# Substitutions in a minibinder against anaphase-promoting complex subunit 10

The starting design is a 90-residue minibinder that has no reliably modelled position on its target, anaphase-promoting complex subunit 10. All structures and binding outcomes here come from computation, not measurement.

Target sequence: MTTPNKTPPGADPKQLERTGTVREIGSQAVWSLSSCKPGFGVDQLRDDNLETYWQSDGSQPHLVNIQFRRKTTVKTLCIYADYKSDESYTPSKISVRVGNNFHNLQEIRQLELVEPSGWIHVPLTDNHKKPTRTFMIQIAVLANHQNGRDTHMRQIKIYTPVEESSIEEEDLRERERENLTQTPH

Starting design: SAYLLERPVEFYLEYWRELREEDPDDEENEEAFEAYRSLVEYQLSLYPEDDDDDDDDDEEYRRRYRENRQSLKELLEEIEEYLEELRRRQ

Each mutant is built on the running best and compared with it. Substitutions are always in the binder, and target residues are identified as such.

## Y12F and E22D

Within the binder, the Y12F and E22D changes increase predicted affinity. The design now settles onto the target, with F12 in helix 1 grazing target V30 and the loop residue D22 forming a salt bridge with target R69. Either substitution could be responsible, and both are carried forward.

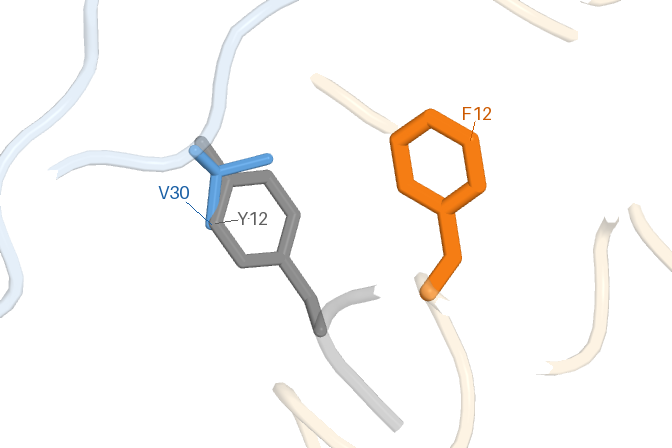
Y12F near target V30, with the old binder laid onto the new pose, the old side chain gray, the new one orange and target residues blue. Each close-up shows one of several predicted models, with close polar atoms joined by dashes; some don't hold up in repeat predictions, and the text doesn't count them.

## F11L and S38R

The prediction for F11L with S38R is strongly affinity-reducing. Beforehand, F11 in helix 1 brushes target V30, while S38 in helix 2 rests against target N101 and hydrogen-bonds to the backbone of target F102. The mutant has no dependable placement and is dropped. Arginine may crowd that target loop, although its effect is not isolated.

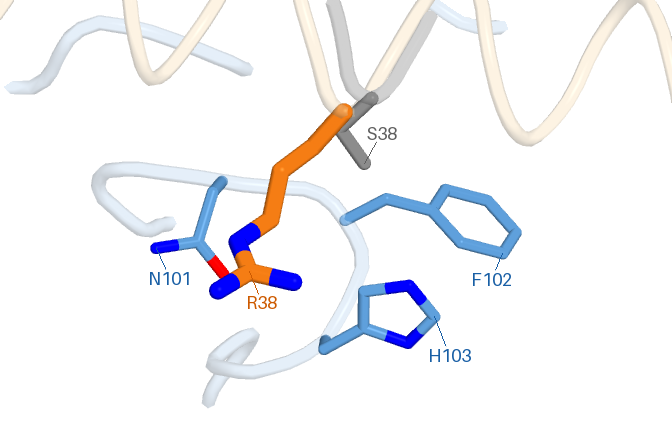
S38R beside target N101, F102 and H103.

## L19F

Our calculations indicate that L19F is roughly neutral toward complex formation. Leucine and phenylalanine both lie against target R69 from helix 1, so the ring seems to add little. Elsewhere, binder Y3 loses contact with target S35. L19 stays.

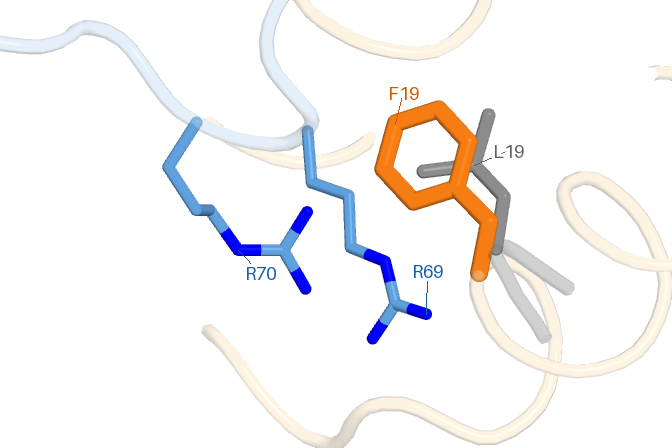
L19F beside target R69 and R70.

## A35I

Consider A35I, which is expected to worsen binding. In helix 2, A35 sits against target F135, and its backbone hydrogen-bonds to target Q67. With isoleucine, no convincing pose emerges, perhaps because a bulky, branched side chain does not fit. Alanine is retained.

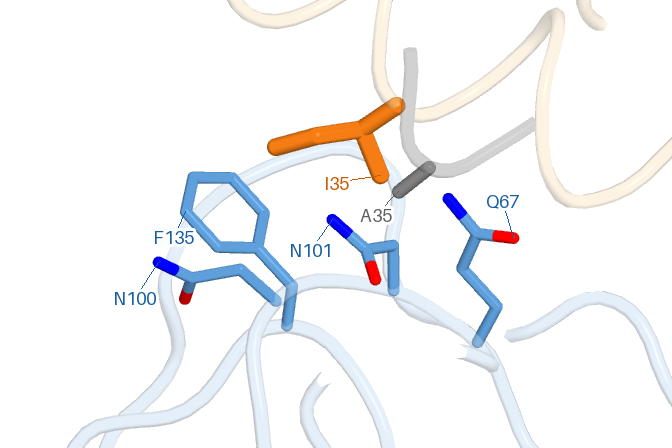
A35I among target Q67, N100, N101 and F135.

## A32W

Relative to the running best, A32W is predicted to bind far worse. A32, also in helix 2, contacts target F135, whereas the tryptophan mutant cannot be placed with confidence. The helix probably lies too close to the target to admit an indole ring. A32 stays.

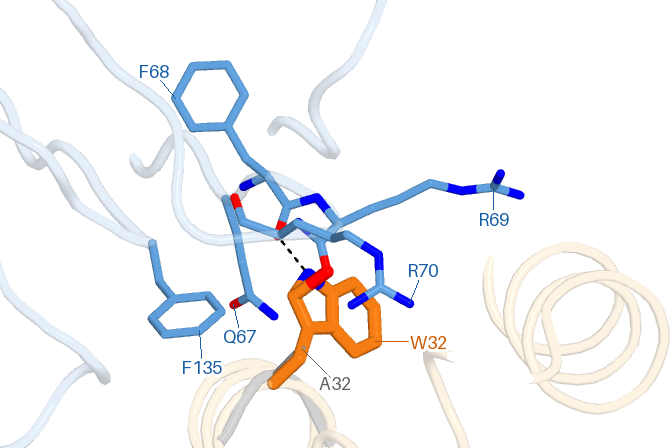
A32W among target Q67, F68, R69, R70 and F135.

## E6Q

For the E6Q mutant, computed affinity holds steady. The loop residue E6 lies against target C36, while glutamine only skims target L33 and C36. The negative charge appears dispensable in this design, but removing it brings no advantage, so E6 remains.

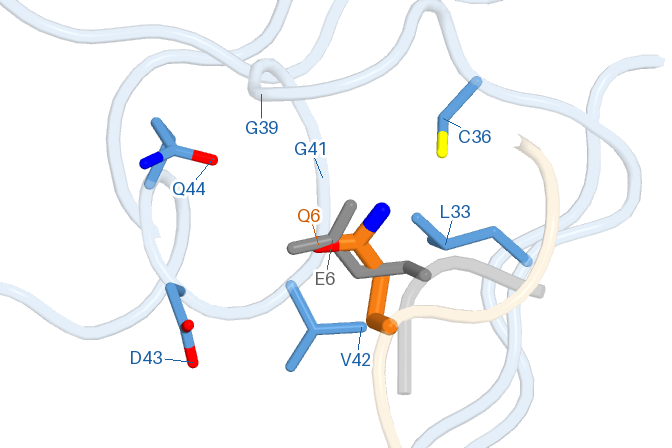
E6Q with nearby target residues, including L33, C36 and D43.

## L39R

The L39R change sharply decreases the binder's predicted affinity. L39 in helix 2 nestles against target Q67 and F102, and arginine leaves the binder without a settled pose. The likely cost is putting a charge where a nonpolar side chain covers the target surface. The mutant is discarded.

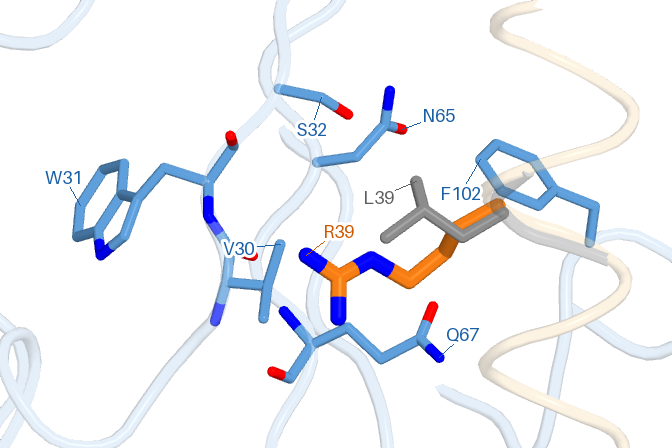
L39R laid onto the earlier design's pose, near target V30, W31, S32, N65, Q67 and F102.

## L39F

The model classes L39F as affinity-enhancing. Where leucine meets target Q67 and F102, phenylalanine spreads across the target strand residues V30, W31, S32, N65 and Q67. A flat, nonpolar ring plausibly suits this surface. Binder E18 also gains a salt bridge with target R69, while binder Y3 and Y42 lose contact with target S35 and L63, respectively. F39 joins the running best.

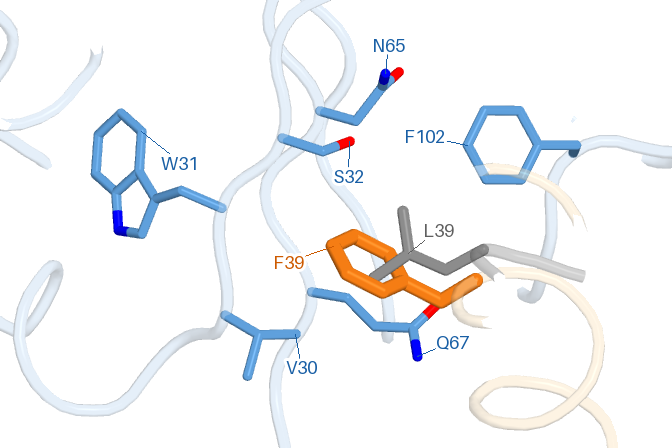
L39F against target V30, W31, S32, N65, Q67 and F102.

## Y36L and F39A

Our calculations indicate that Y36L with F39A disfavors complex formation. In helix 2, Y36 lightly touches target V30 and Q67, and leucine brushes only the latter. Alanine at 39 keeps just target Q67 from the ring's broad patch. That loss is a likely cause, despite new contacts from binder Y15 to the target F68 backbone and from binder Y42 to target N65. Neither substitution is kept.

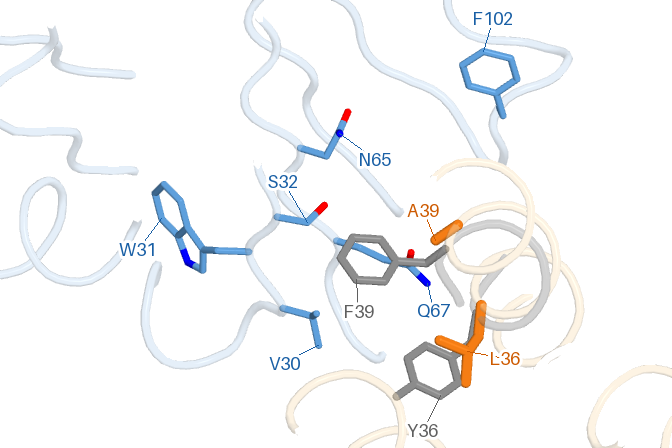
F39A and Y36L near target V30, W31, S32, N65, Q67 and F102.

## A32Y

Consider A32Y, which greatly worsens modelled binding. Alanine's contact with target F135 gives way to an uncertain placement of the whole binder. Tyrosine thus behaves like tryptophan, strengthening the inference that position 32 has little room. Alanine stays.

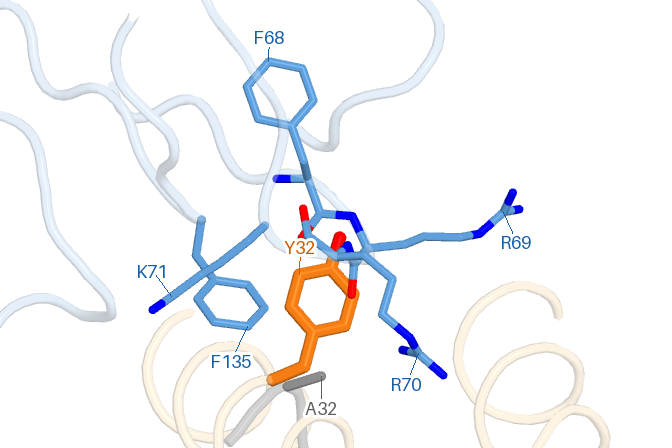
A32Y laid onto the earlier design's pose, near target F68, R69, R70, K71 and F135.

## Y3W

Relative to the running best, Y3W is expected to bind much worse. The loop residue Y3 lies along target C36, K37 and P38, but tryptophan finds no lasting contact and the binder shifts. Binder F11 and Y36 now meet target R69, while binder E18 loses its salt bridge there. Binder A35 also loses its hydrogen bond to target Q67, and binder F39 leaves target W31. The larger ring may fit the target loop poorly, and Y3 is retained.

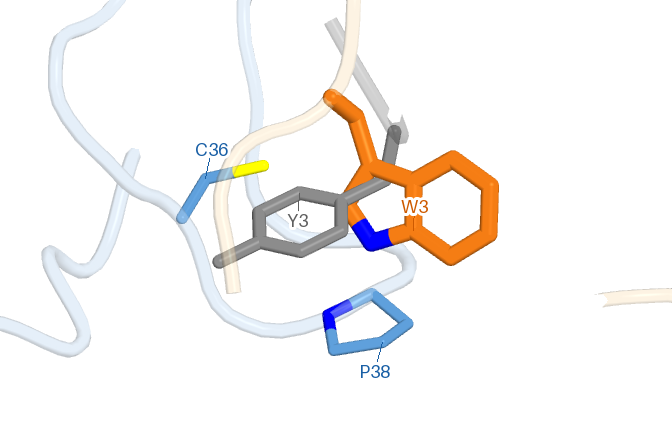
Y3W near target C36 and P38, with the old binder laid onto the new pose.

## F11D

For the F11D mutant, predicted affinity improves. Neither side chain makes a persistent target contact from this helix 1 position, so direct contacts do not explain the gain. Elsewhere, binder E6 replaces binder Y3 in packing against target C36, and binder Y42 regains target L63. D11 is carried forward.

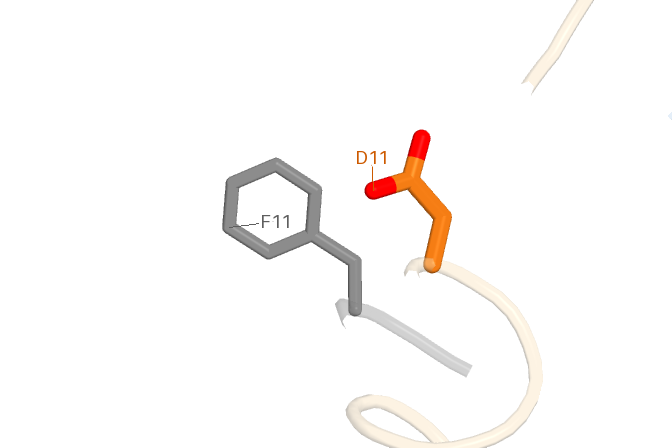
F11D, with no target residue close enough to be drawn.

## Y3F and F39A

Together, the Y3F and F39A changes greatly decrease the binder's computed affinity. Position 3 trades faint contacts with target C36 and D57 for a faint one with target P38. Position 39 gives up most of the strand surface, touching only target Q67 and F102.

Binder E18 and D22 gain polar contacts with target R69, but binder E6 loses its packing against target C36 and G41, and binder Y15 loses its hydrogen bond to the target Q67 backbone. The substitutions may share responsibility, and both are dropped.

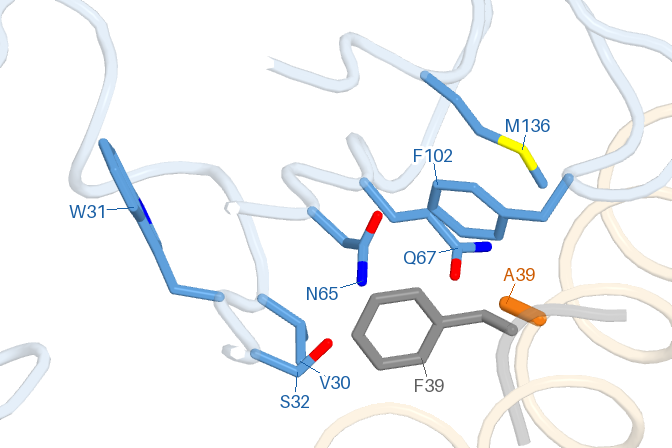
F39A with target residues including V30, W31, Q67 and F102.

## D22E and F39S

The prediction for D22E with F39S is affinity-reducing. D22 by now only grazes target R69 and R70, and the longer glutamate forms salt bridges with both. Serine at 39, however, keeps only target Q67, and binder E6 and Y42 lose target G41 and L63, respectively. Lost packing appears to outweigh the added charge pairing. The running best is unchanged.

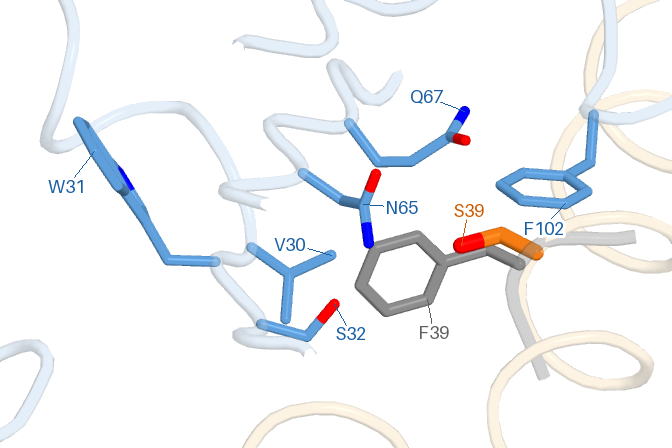
F39S near target V30, W31, S32, N65, Q67 and F102.

## F39L

Our calculations indicate that F39L is about neutral toward complex formation. Leucine gives up target V30, W31 and S32, keeps target N65 and Q67, and adds target M136. Phenylalanine's earlier advantage therefore seems to depend on context, with nonpolar bulk mattering more than aromaticity. F39 stays.

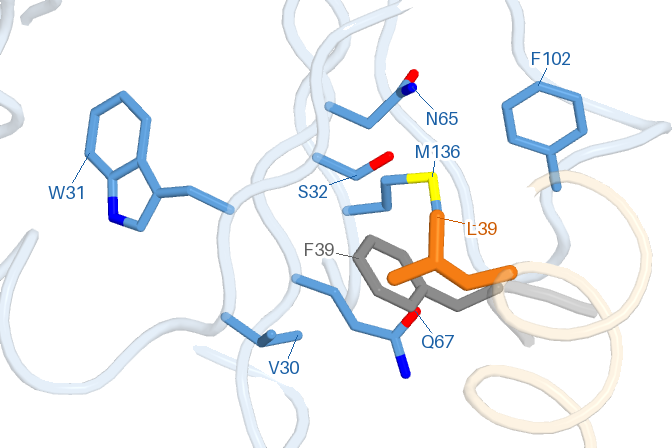
F39L with target residues including V30, N65, Q67 and M136.

## Y15H and A35S

Consider Y15H with A35S, a pair predicted to improve binding. In helix 1, histidine keeps tyrosine's packing against target V30 and R69 and adds target F68, but loses hydrogen bonds to the backbone of target Q67 and R69. Serine at 35 preserves alanine's contact with target F135 and hydrogen-bonds to target Q67 and the target N100 backbone.

A small hydroxyl group may suit a space too tight for isoleucine, though neither substitution can be credited alone. Binder L19 and E28 also gain contacts with target R70, binder F39 reaches target M136, and binder Y42 leaves target L63. Both substitutions are kept.

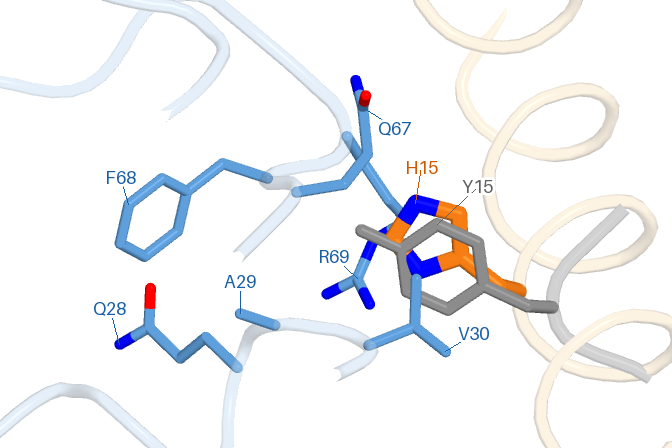
Y15H among target Q28, A29, V30, Q67, F68 and R69.

## E6R and L19N

Relative to the running best, E6R with L19N is predicted to bind far worse. E6 contacts target C36 and hydrogen-bonds to the target G39 backbone, while L19 lies against target R69 and R70. Neither replacement holds a steady contact. The binder shifts, bringing its F12 to target R69 and its F39 to target F102, but pulling its R7 from target V42 and D43 and its H15 from target V30. Charge reversal, lost nonpolar packing or both may be responsible. The pair is discarded.

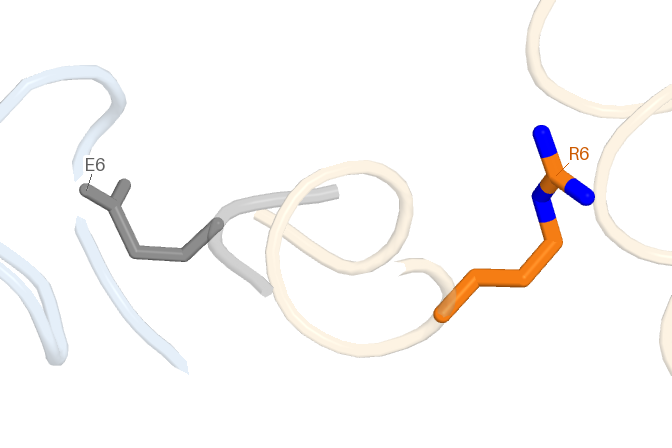
E6R, with the old binder laid onto the new pose and no target residue close enough to be drawn.

## E18Y and S38T

For the E18Y and S38T mutant, modelled affinity holds steady. Tyrosine in helix 1 still leans on target R69 but cannot form glutamate's salt bridge. Threonine keeps serine's packing and backbone hydrogen bond with target F102 and adds target N101 and H103. Binder D26 and E28 gain contacts around target R70 and K71, while binder E6 and L19 lose theirs with target G39 and R70, respectively. Gains and losses may cancel, and neither substitution is adopted.

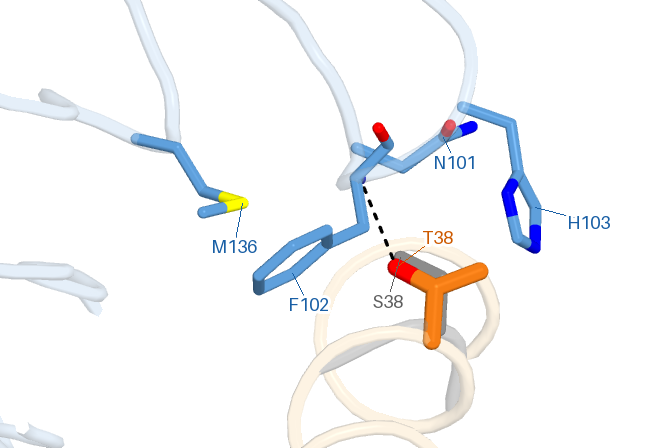
S38T beside target N101, F102, H103 and M136.

## The overall best design

The best design carries F11D, Y12F, Y15H, E22D, A35S and L39F. It has a confidently modelled interface and is predicted to bind far better than the start.

Final sequence: SAYLLERPVEDFLEHWRELREDDPDDEENEEAFESYRSFVEYQLSLYPEDDDDDDDDDEEYRRRYRENRQSLKELLEEIEEYLEELRRRQ

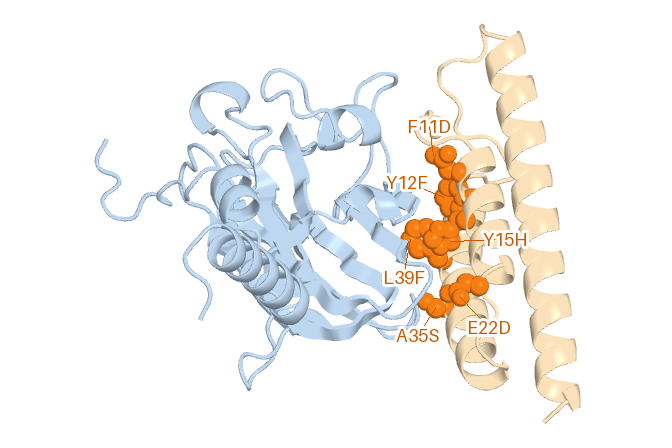
The whole final complex, with the target pale blue, the binder pale orange and side chains that differ from the start as orange spheres.

## What this target wants from a binder

Along helix 2, the predictions favor a large nonpolar residue, phenylalanine or leucine, at binder position 39 over target N65 and Q67. Beside target F135 they favor small residues: alanine at 32, and alanine or serine at 35. At 38, serine or threonine can hydrogen-bond to the target F102 backbone.

In the favored design, binder F12 and H15 cover target V30, while binder E18, L19 and D22 offer acidic groups and nonpolar packing to target R69 and R70. Binder Y3, E6 and R7 engage the target stretch from C36 to D43. Aspartate is preferred to phenylalanine at binder position 11, despite making no steady contact.

The predictions argue against bulk at 32 or 35, tryptophan at 3 and arginine at 39. Shrinking 39 to alanine or serine is also disfavored in every pairing tried, even when salt bridges are gained elsewhere.